The target is a PepSY domain-containing protein from Hyphomicrobiales. Its site consists of one face of a helix, the loop that follows it, and the end of a nearby strand with its adjoining loop. The binder is a helical miniprotein of 67 residues. All structures and outcomes here are computed rather than measured, and real binding may differ.

Target sequence: MRNLVLALGSVLMAAAPALADRPLTEEEKVKLQSAVSAQGCSGGKLEFDDGHYEVDDAKCDDGKTYDLKFDAEFSLIRKKLER

Starting binder: SSMELLLLLIQLFPIQVARMRRNGIDADKYIRRFEAMVKEDSDGSPEAVEKHLKFMQEINDKIAAAQ

Predicted starting complex, target first:
Amino acid sequence: MRNLVLALGSVLMAAAPALADRPLTEEEKVKLQSAVSAQGCSGGKLEFDDGHYEVDDAKCDDGKTYDLKFDAEFSLIRKKLER
Amino acid sequence: SSMELLLLLIQLFPIQVARMRRNGIDADKYIRRFEAMVKEDSDGSPEAVEKHLKFMQEINDKIAAAQ
């Protein structure tokens, strides 16, 4: 009689990078660009970082460049002058 | 939804008018283009969203060039 060997190795390969960059969704882009424009600014590199939106090097209507941070509801948390 | 995004972009336009005027840009021709685009491209389709988004990006580029 053949012995059947059942290998019950559950290999969970859920090792996706937890901190891999993700693109912003179209909804997030529209909402974040709208929030940036409401601050009198435009442009900048749009990022999502640890539950907040960050906008690096936004050019604002005073002729200066700022780093902006918004919460998940798109409310401004910080406006930091970059120069 | 595409309709919700479209409405958000339409609501952004008065803010962009104020920004253009603060930067010395004649907003009147953009207002006329906006009015025509609202009449013609407001069905809530992804195509309408894209047209309005590109228009807002054009305005942002114009403002940046004036700074």

At the outset, L5, L8, L9, L12 and I15 of the binder's first helix lie along the target helix from E27 to A38. Binder R19 and N23 reach the target's loops, while binder N60 meets target S42 and binder Q67 meets target K59, C60 and D61. Each step makes one substitution in the parent, the best design so far.

## Valine at 63

True or false: would I63->V outperform the parent? False; it is predicted to underperform. I63, in the binder's third helix, only grazes target D61, and the valine variant cannot be placed reliably on the target. So faint a contact does not explain the loss.

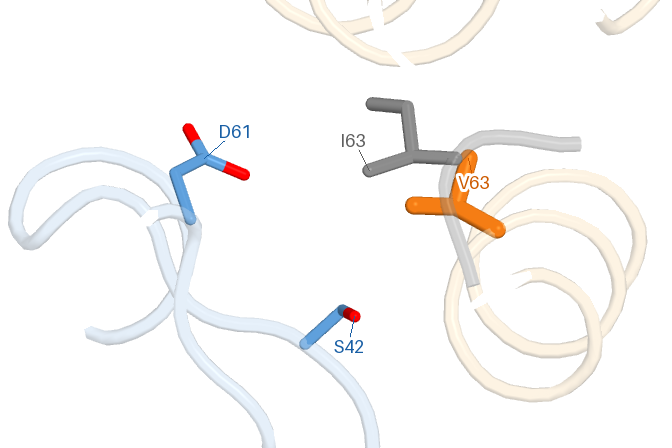
I63->V beside target S42 and D61, with the old side chain gray, the new one orange and target residues blue. These views use one predicted model apiece and draw its polar contacts as dashes; the text goes by what most predictions agree on, which may be fewer bonds.

## Glutamate at 67

Could Q67->E weaken the interaction? Yes, weaker binding is predicted. The binder's terminal Q67 rests against target K59 and hydrogen-bonds to D61 and the backbone of C60. The variant has no dependable pose, but glutamate lacks the amide's hydrogen-bond donor and would plausibly be repelled by target D61.

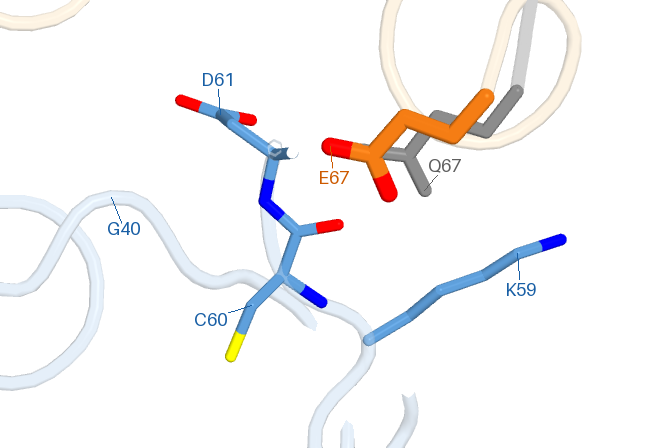
Q67->E laid onto the parent's pose, with target G40, K59, C60 and D61.

## Glutamate at 12

Is L12->E expected to increase affinity? No; little change is expected, and the parent stays. L12, in the binder's first helix, leans on target S34. Glutamate instead lies against target S37 and hydrogen-bonds to Q33 and S37, while binder V49 gains contact with target E26. These gains may offset the lost leucine packing.

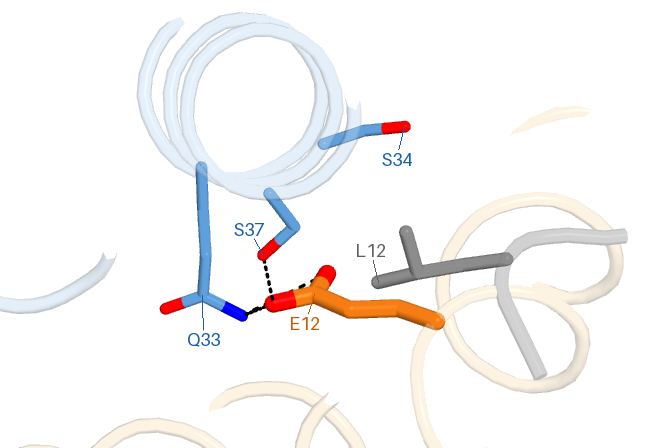
L12->E with target Q33, S34 and S37.

## Tyrosine at 63

After I63->Y, does binding go down? Yes, predicted binding falls. A large aromatic ring replaces the isoleucine that skims target D61, and no trustworthy placement emerges. Since smaller and larger side chains both lose, isoleucine may suit the binder's own packing here.

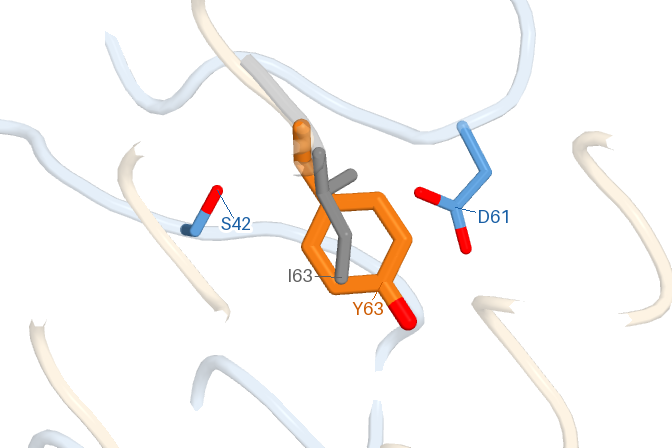
I63->Y laid onto the parent's pose, with target S42 and D61.

## Lysine at 36

Is A36->K affinity-enhancing, affinity-reducing or neutral? It is predicted to be enhancing, and the variant becomes the parent. Position 36 lies in the binder's second helix, where neither alanine nor lysine keeps a lasting contact with the target. The contacts therefore leave this gain unexplained.

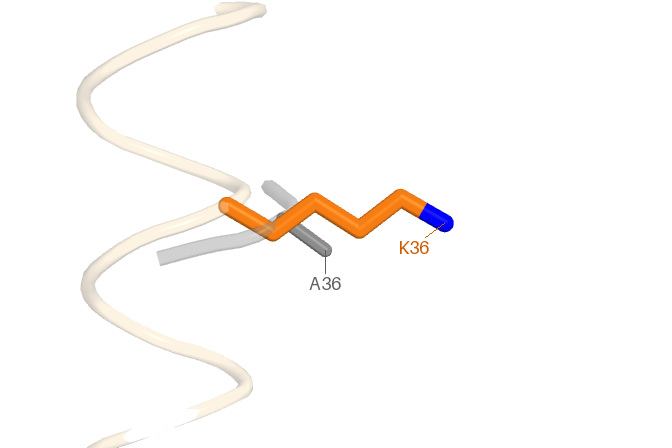
A36->K, with no target residue close enough to be drawn.

## Valine at 5

Is it true that L5->V would bind better than the parent? No, it is predicted to bind worse. L5, early in the binder's first helix, nestles against target E27, V30 and K31; with valine, the pose is uncertain. Valine is shorter and less comfortable in a helix, and either property could be responsible.

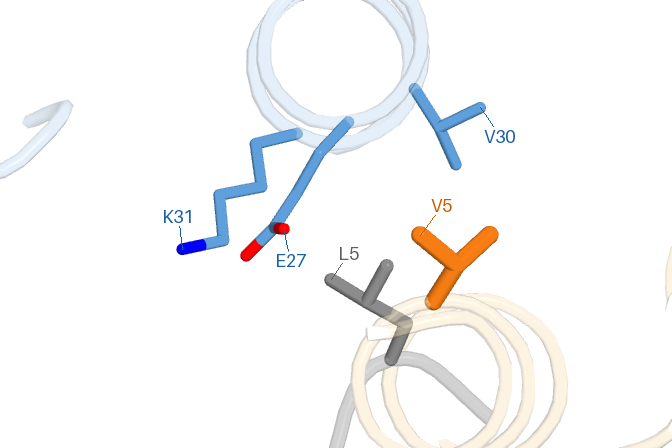
L5->V with target E27, V30 and K31.

## Threonine at 22

Could R22->T weaken the interaction? Yes, and the predicted loss is large. In the parent, R22 of the binder's first helix forms a salt bridge with target D61. The variant finds no convincing pose, probably because a short, neutral threonine has neither the reach nor the charge for that pairing.

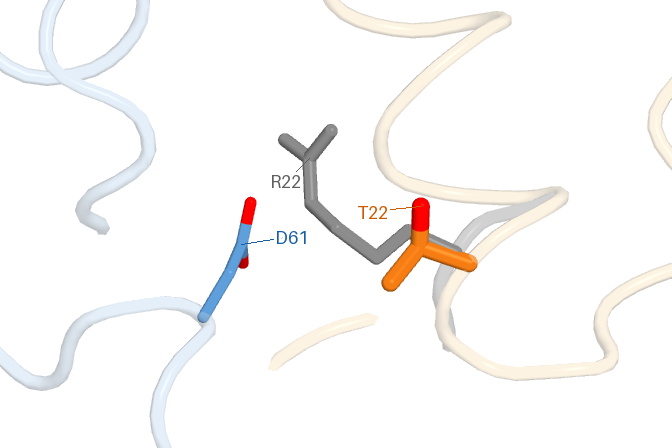
R22->T laid onto the parent's pose, with target D61.

## Histidine at 8

Should we expect L8->H to raise affinity? No; a steep decrease is expected. L8, in the binder's first helix, sits against target K31 and S34, whereas the histidine variant cannot be positioned with confidence. Lysine has a long hydrocarbon stem, which likely suits an aliphatic neighbor better than a polar ring.

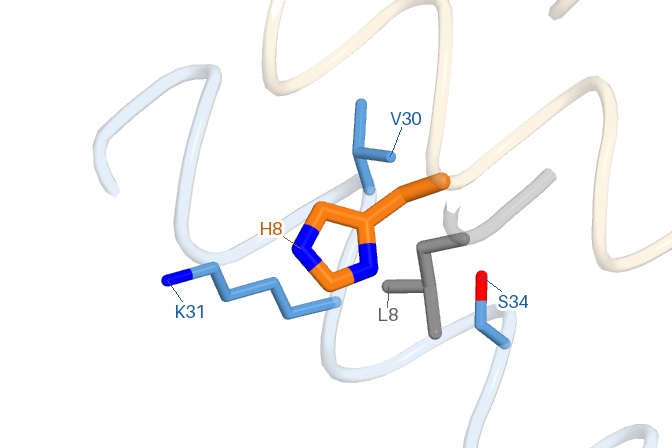
L8->H with target V30, K31 and S34.

## Histidine at 53

How would you class L53->H: enhancing, reducing or neutral? It strongly enhances predicted affinity and is carried forward with K36. L53, in the binder's third helix, touches target V30. Histidine keeps that contact and adds a hydrogen bond to target Q33, which binder Q57 gives up. The ring seems well matched to a spot where nonpolar and polar surfaces meet, since it can serve both.

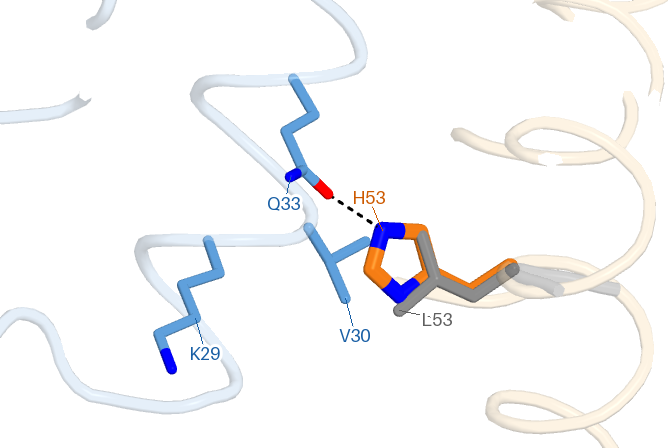
L53->H with target K29, V30 and Q33.

## Threonine at 19

Does binding drop after R19->T? Yes, it is predicted to drop sharply. R19 extends from the binder's first helix across target G40 and C41, hydrogen-bonds to the C41 backbone and S42, and forms a salt bridge with D61. The variant has no reliable pose, and threonine is presumably too short to rebuild this network.

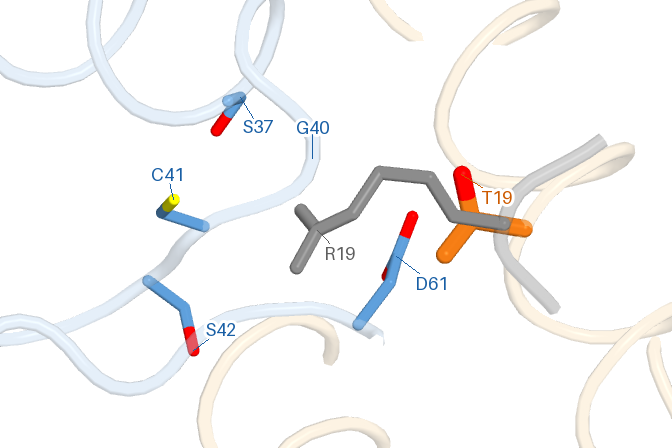
R19->T with target S37, G40, C41, S42 and D61.

## Isoleucine at 8

True or false: would L8->I outperform the parent? True, by prediction, and I8 joins K36 and H53 in the new parent. Binder L8 by now rests on target S34; isoleucine rests on K31 instead, and binder E4 gains a salt bridge to that lysine. Unlike histidine, isoleucine keeps the position aliphatic, and its different branching may help seat target K31 beside binder E4.

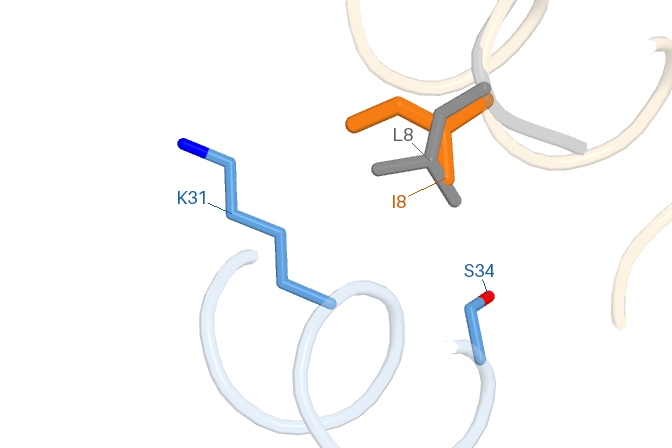
L8->I with target K31 and S34.

## Serine at 15

Might I15->S loosen the interaction? Yes, the modelled interaction is much weaker. I15, in the binder's first helix, covers A38 at the end of the target helix, while serine holds no stable contact. A small target side chain like alanine probably needs a bulky nonpolar partner to close the gap.

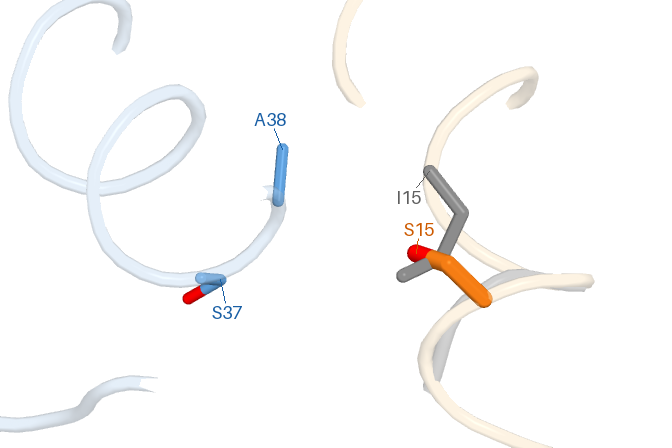
I15->S with target S37 and A38.

## Alanine at 4

Is E4->A expected to increase affinity? No; a decrease is expected. Near the binder's N-terminus, E4 forms a salt bridge with target K31 but also lies close to the negatively charged target E27. Alanine removes attraction and repulsion together and makes no lasting contact. The result suggests that the bridge is worth more than the repulsion costs.

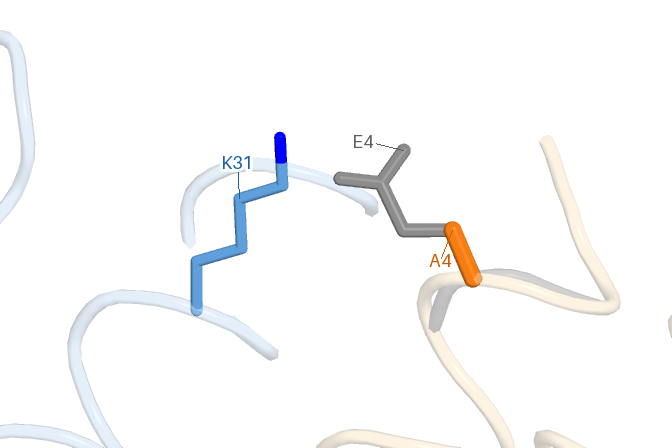
E4->A with target K31.

## Glutamine at 12

After L12->Q, does binding go down? Yes, computed binding falls a long way. Binder L12 now spans target S34, S37 and A38. Glutamine touches and hydrogen-bonds to the serines but leaves A38, and binder N60 loses its hydrogen bond to target S37. New contacts from binder R19 and N23 to target D61, and from binder Q67 to the target's C60 backbone, do not rescue it.

Polarity alone is an incomplete explanation, because glutamate ties with leucine in an earlier parent. Leucine's contacts are broader in this one, so there may be more to lose.

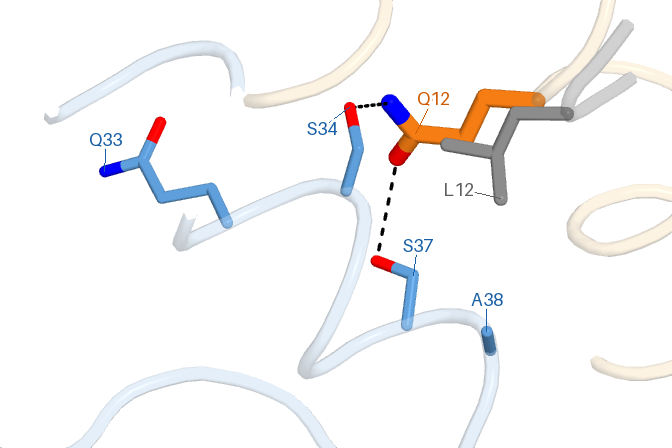
L12->Q with target Q33, S34, S37 and A38.

## Leucine at 53

Where does H53->L belong: enhancing, reducing or neutral? It greatly reduces predicted affinity. The restored leucine only brushes target V30 and Q33, the hydrogen bond to Q33 disappears, and binder R19 loses its packing against target C41. This reversal supports the idea that histidine helps by both packing and hydrogen bonding.

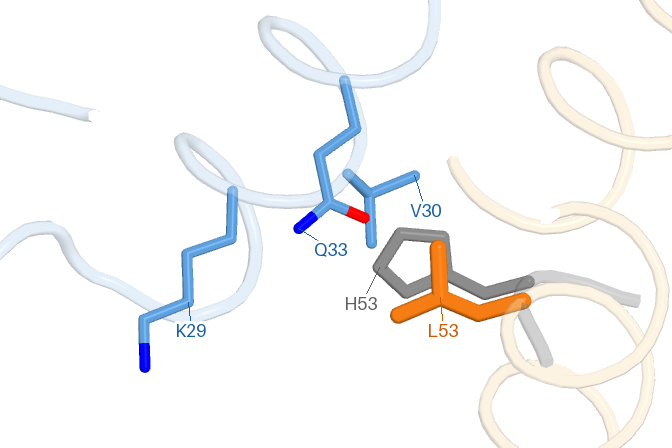
H53->L with target K29, V30 and Q33.

## Asparagine at 19

Is it true that R19->N would beat the parent? No, it is predicted to fall far short. Asparagine trades arginine's network at target G40, C41, S42 and D61 for a hydrogen bond to the backbone of target S37. Binder I15 and Q16 also pick up S37, and binder N23 bonds to target D61. Farther along the helix, however, binder E4 loses its bridge to target K31, and binder L5 leaves target V30 and K31. The shorter residue appears to change how the whole helix sits.

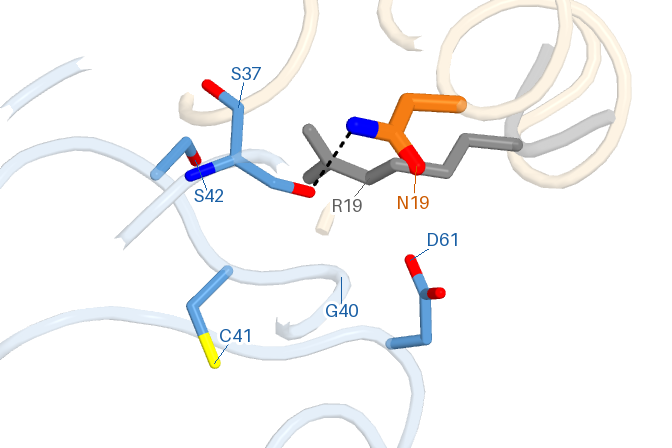
R19->N with target S37, G40, C41, S42 and D61.

## Lysine at 19

Could R19->K weaken the interaction? Yes, severe weakening is predicted. Lysine retains a positive charge that could pair with target D61, yet the variant has no well-defined pose. Taken with threonine and asparagine, this suggests that the site needs arginine's reach and its flat guanidinium group, which can engage target C41, S42 and D61 together.

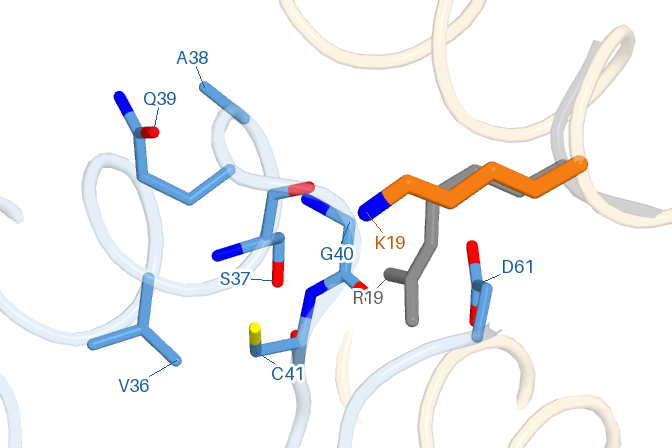
R19->K laid onto the parent's pose, with target V36, S37, A38, Q39, G40, C41 and D61.

## Phenylalanine at 9

Would you expect L9->F to increase affinity? No; a large decrease is expected. L9, in the binder's first helix, fits against target V30, and the phenylalanine variant cannot be placed with assurance. Binder L5 and H53 also meet that valine, so there may be too little room for a bulkier, rigid ring.

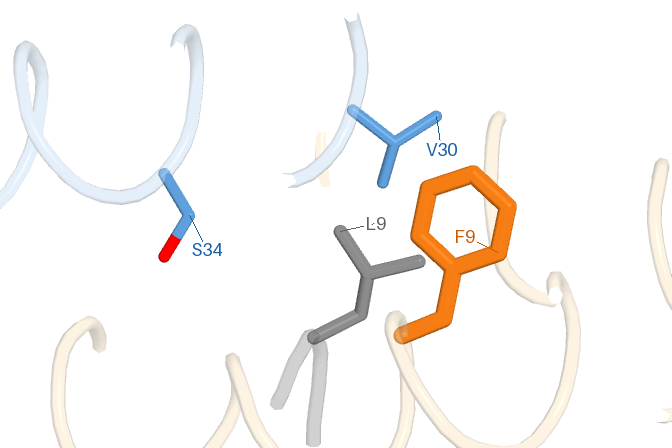
L9->F with target V30 and S34.

## What the target asks of a binder

The best design carries L8->I/A36->K/L53->H. It is predicted to bind far better than the starting design, with a confidently modelled interface.

Final binder: SSMELLLILIQLFPIQVARMRRNGIDADKYIRRFEKMVKEDSDGSPEAVEKHHKFMQEINDKIAAAQ

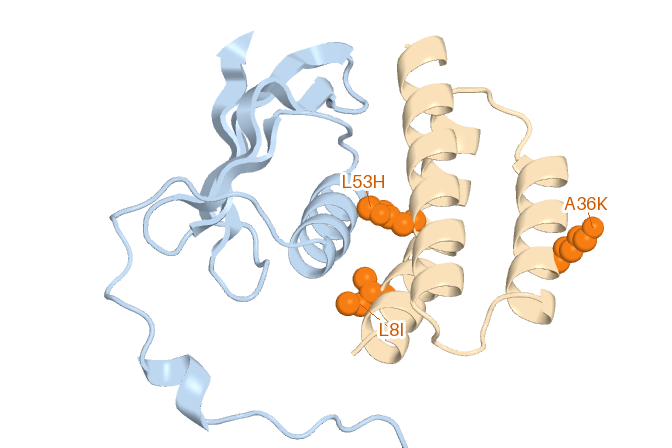
The final complex, with the target pale blue, the binder pale orange and the side chains changed by L8->I/A36->K/L53->H as orange spheres.

Along the target helix, the predictions favor an aliphatic stripe on the binder: leucines at 5 and 9 around target V30, isoleucine at 8 against target K31, and leucine at 12 and isoleucine at 15 toward target A38. Beside that stripe they favor glutamate at binder position 4 to pair with target K31, and histidine at 53 to touch target V30 while hydrogen-bonding to Q33.

At the target's loops, they favor arginines at binder positions 19 and 22 and a neutral glutamine at 67, all engaging target D61. They also prefer binder K36 and I63, for reasons the contacts do not reveal.

The predictions argue against shortening the binder's side chains at 4, 5, 15 or 22, putting histidine at 8 or phenylalanine at 9, placing an acid at 67, and treating lysine as a stand-in for arginine at 19. Nor do they reward every new hydrogen bond: the one at 53 helps while preserving the packing there, whereas those at 12 come with altered packing and at best break even.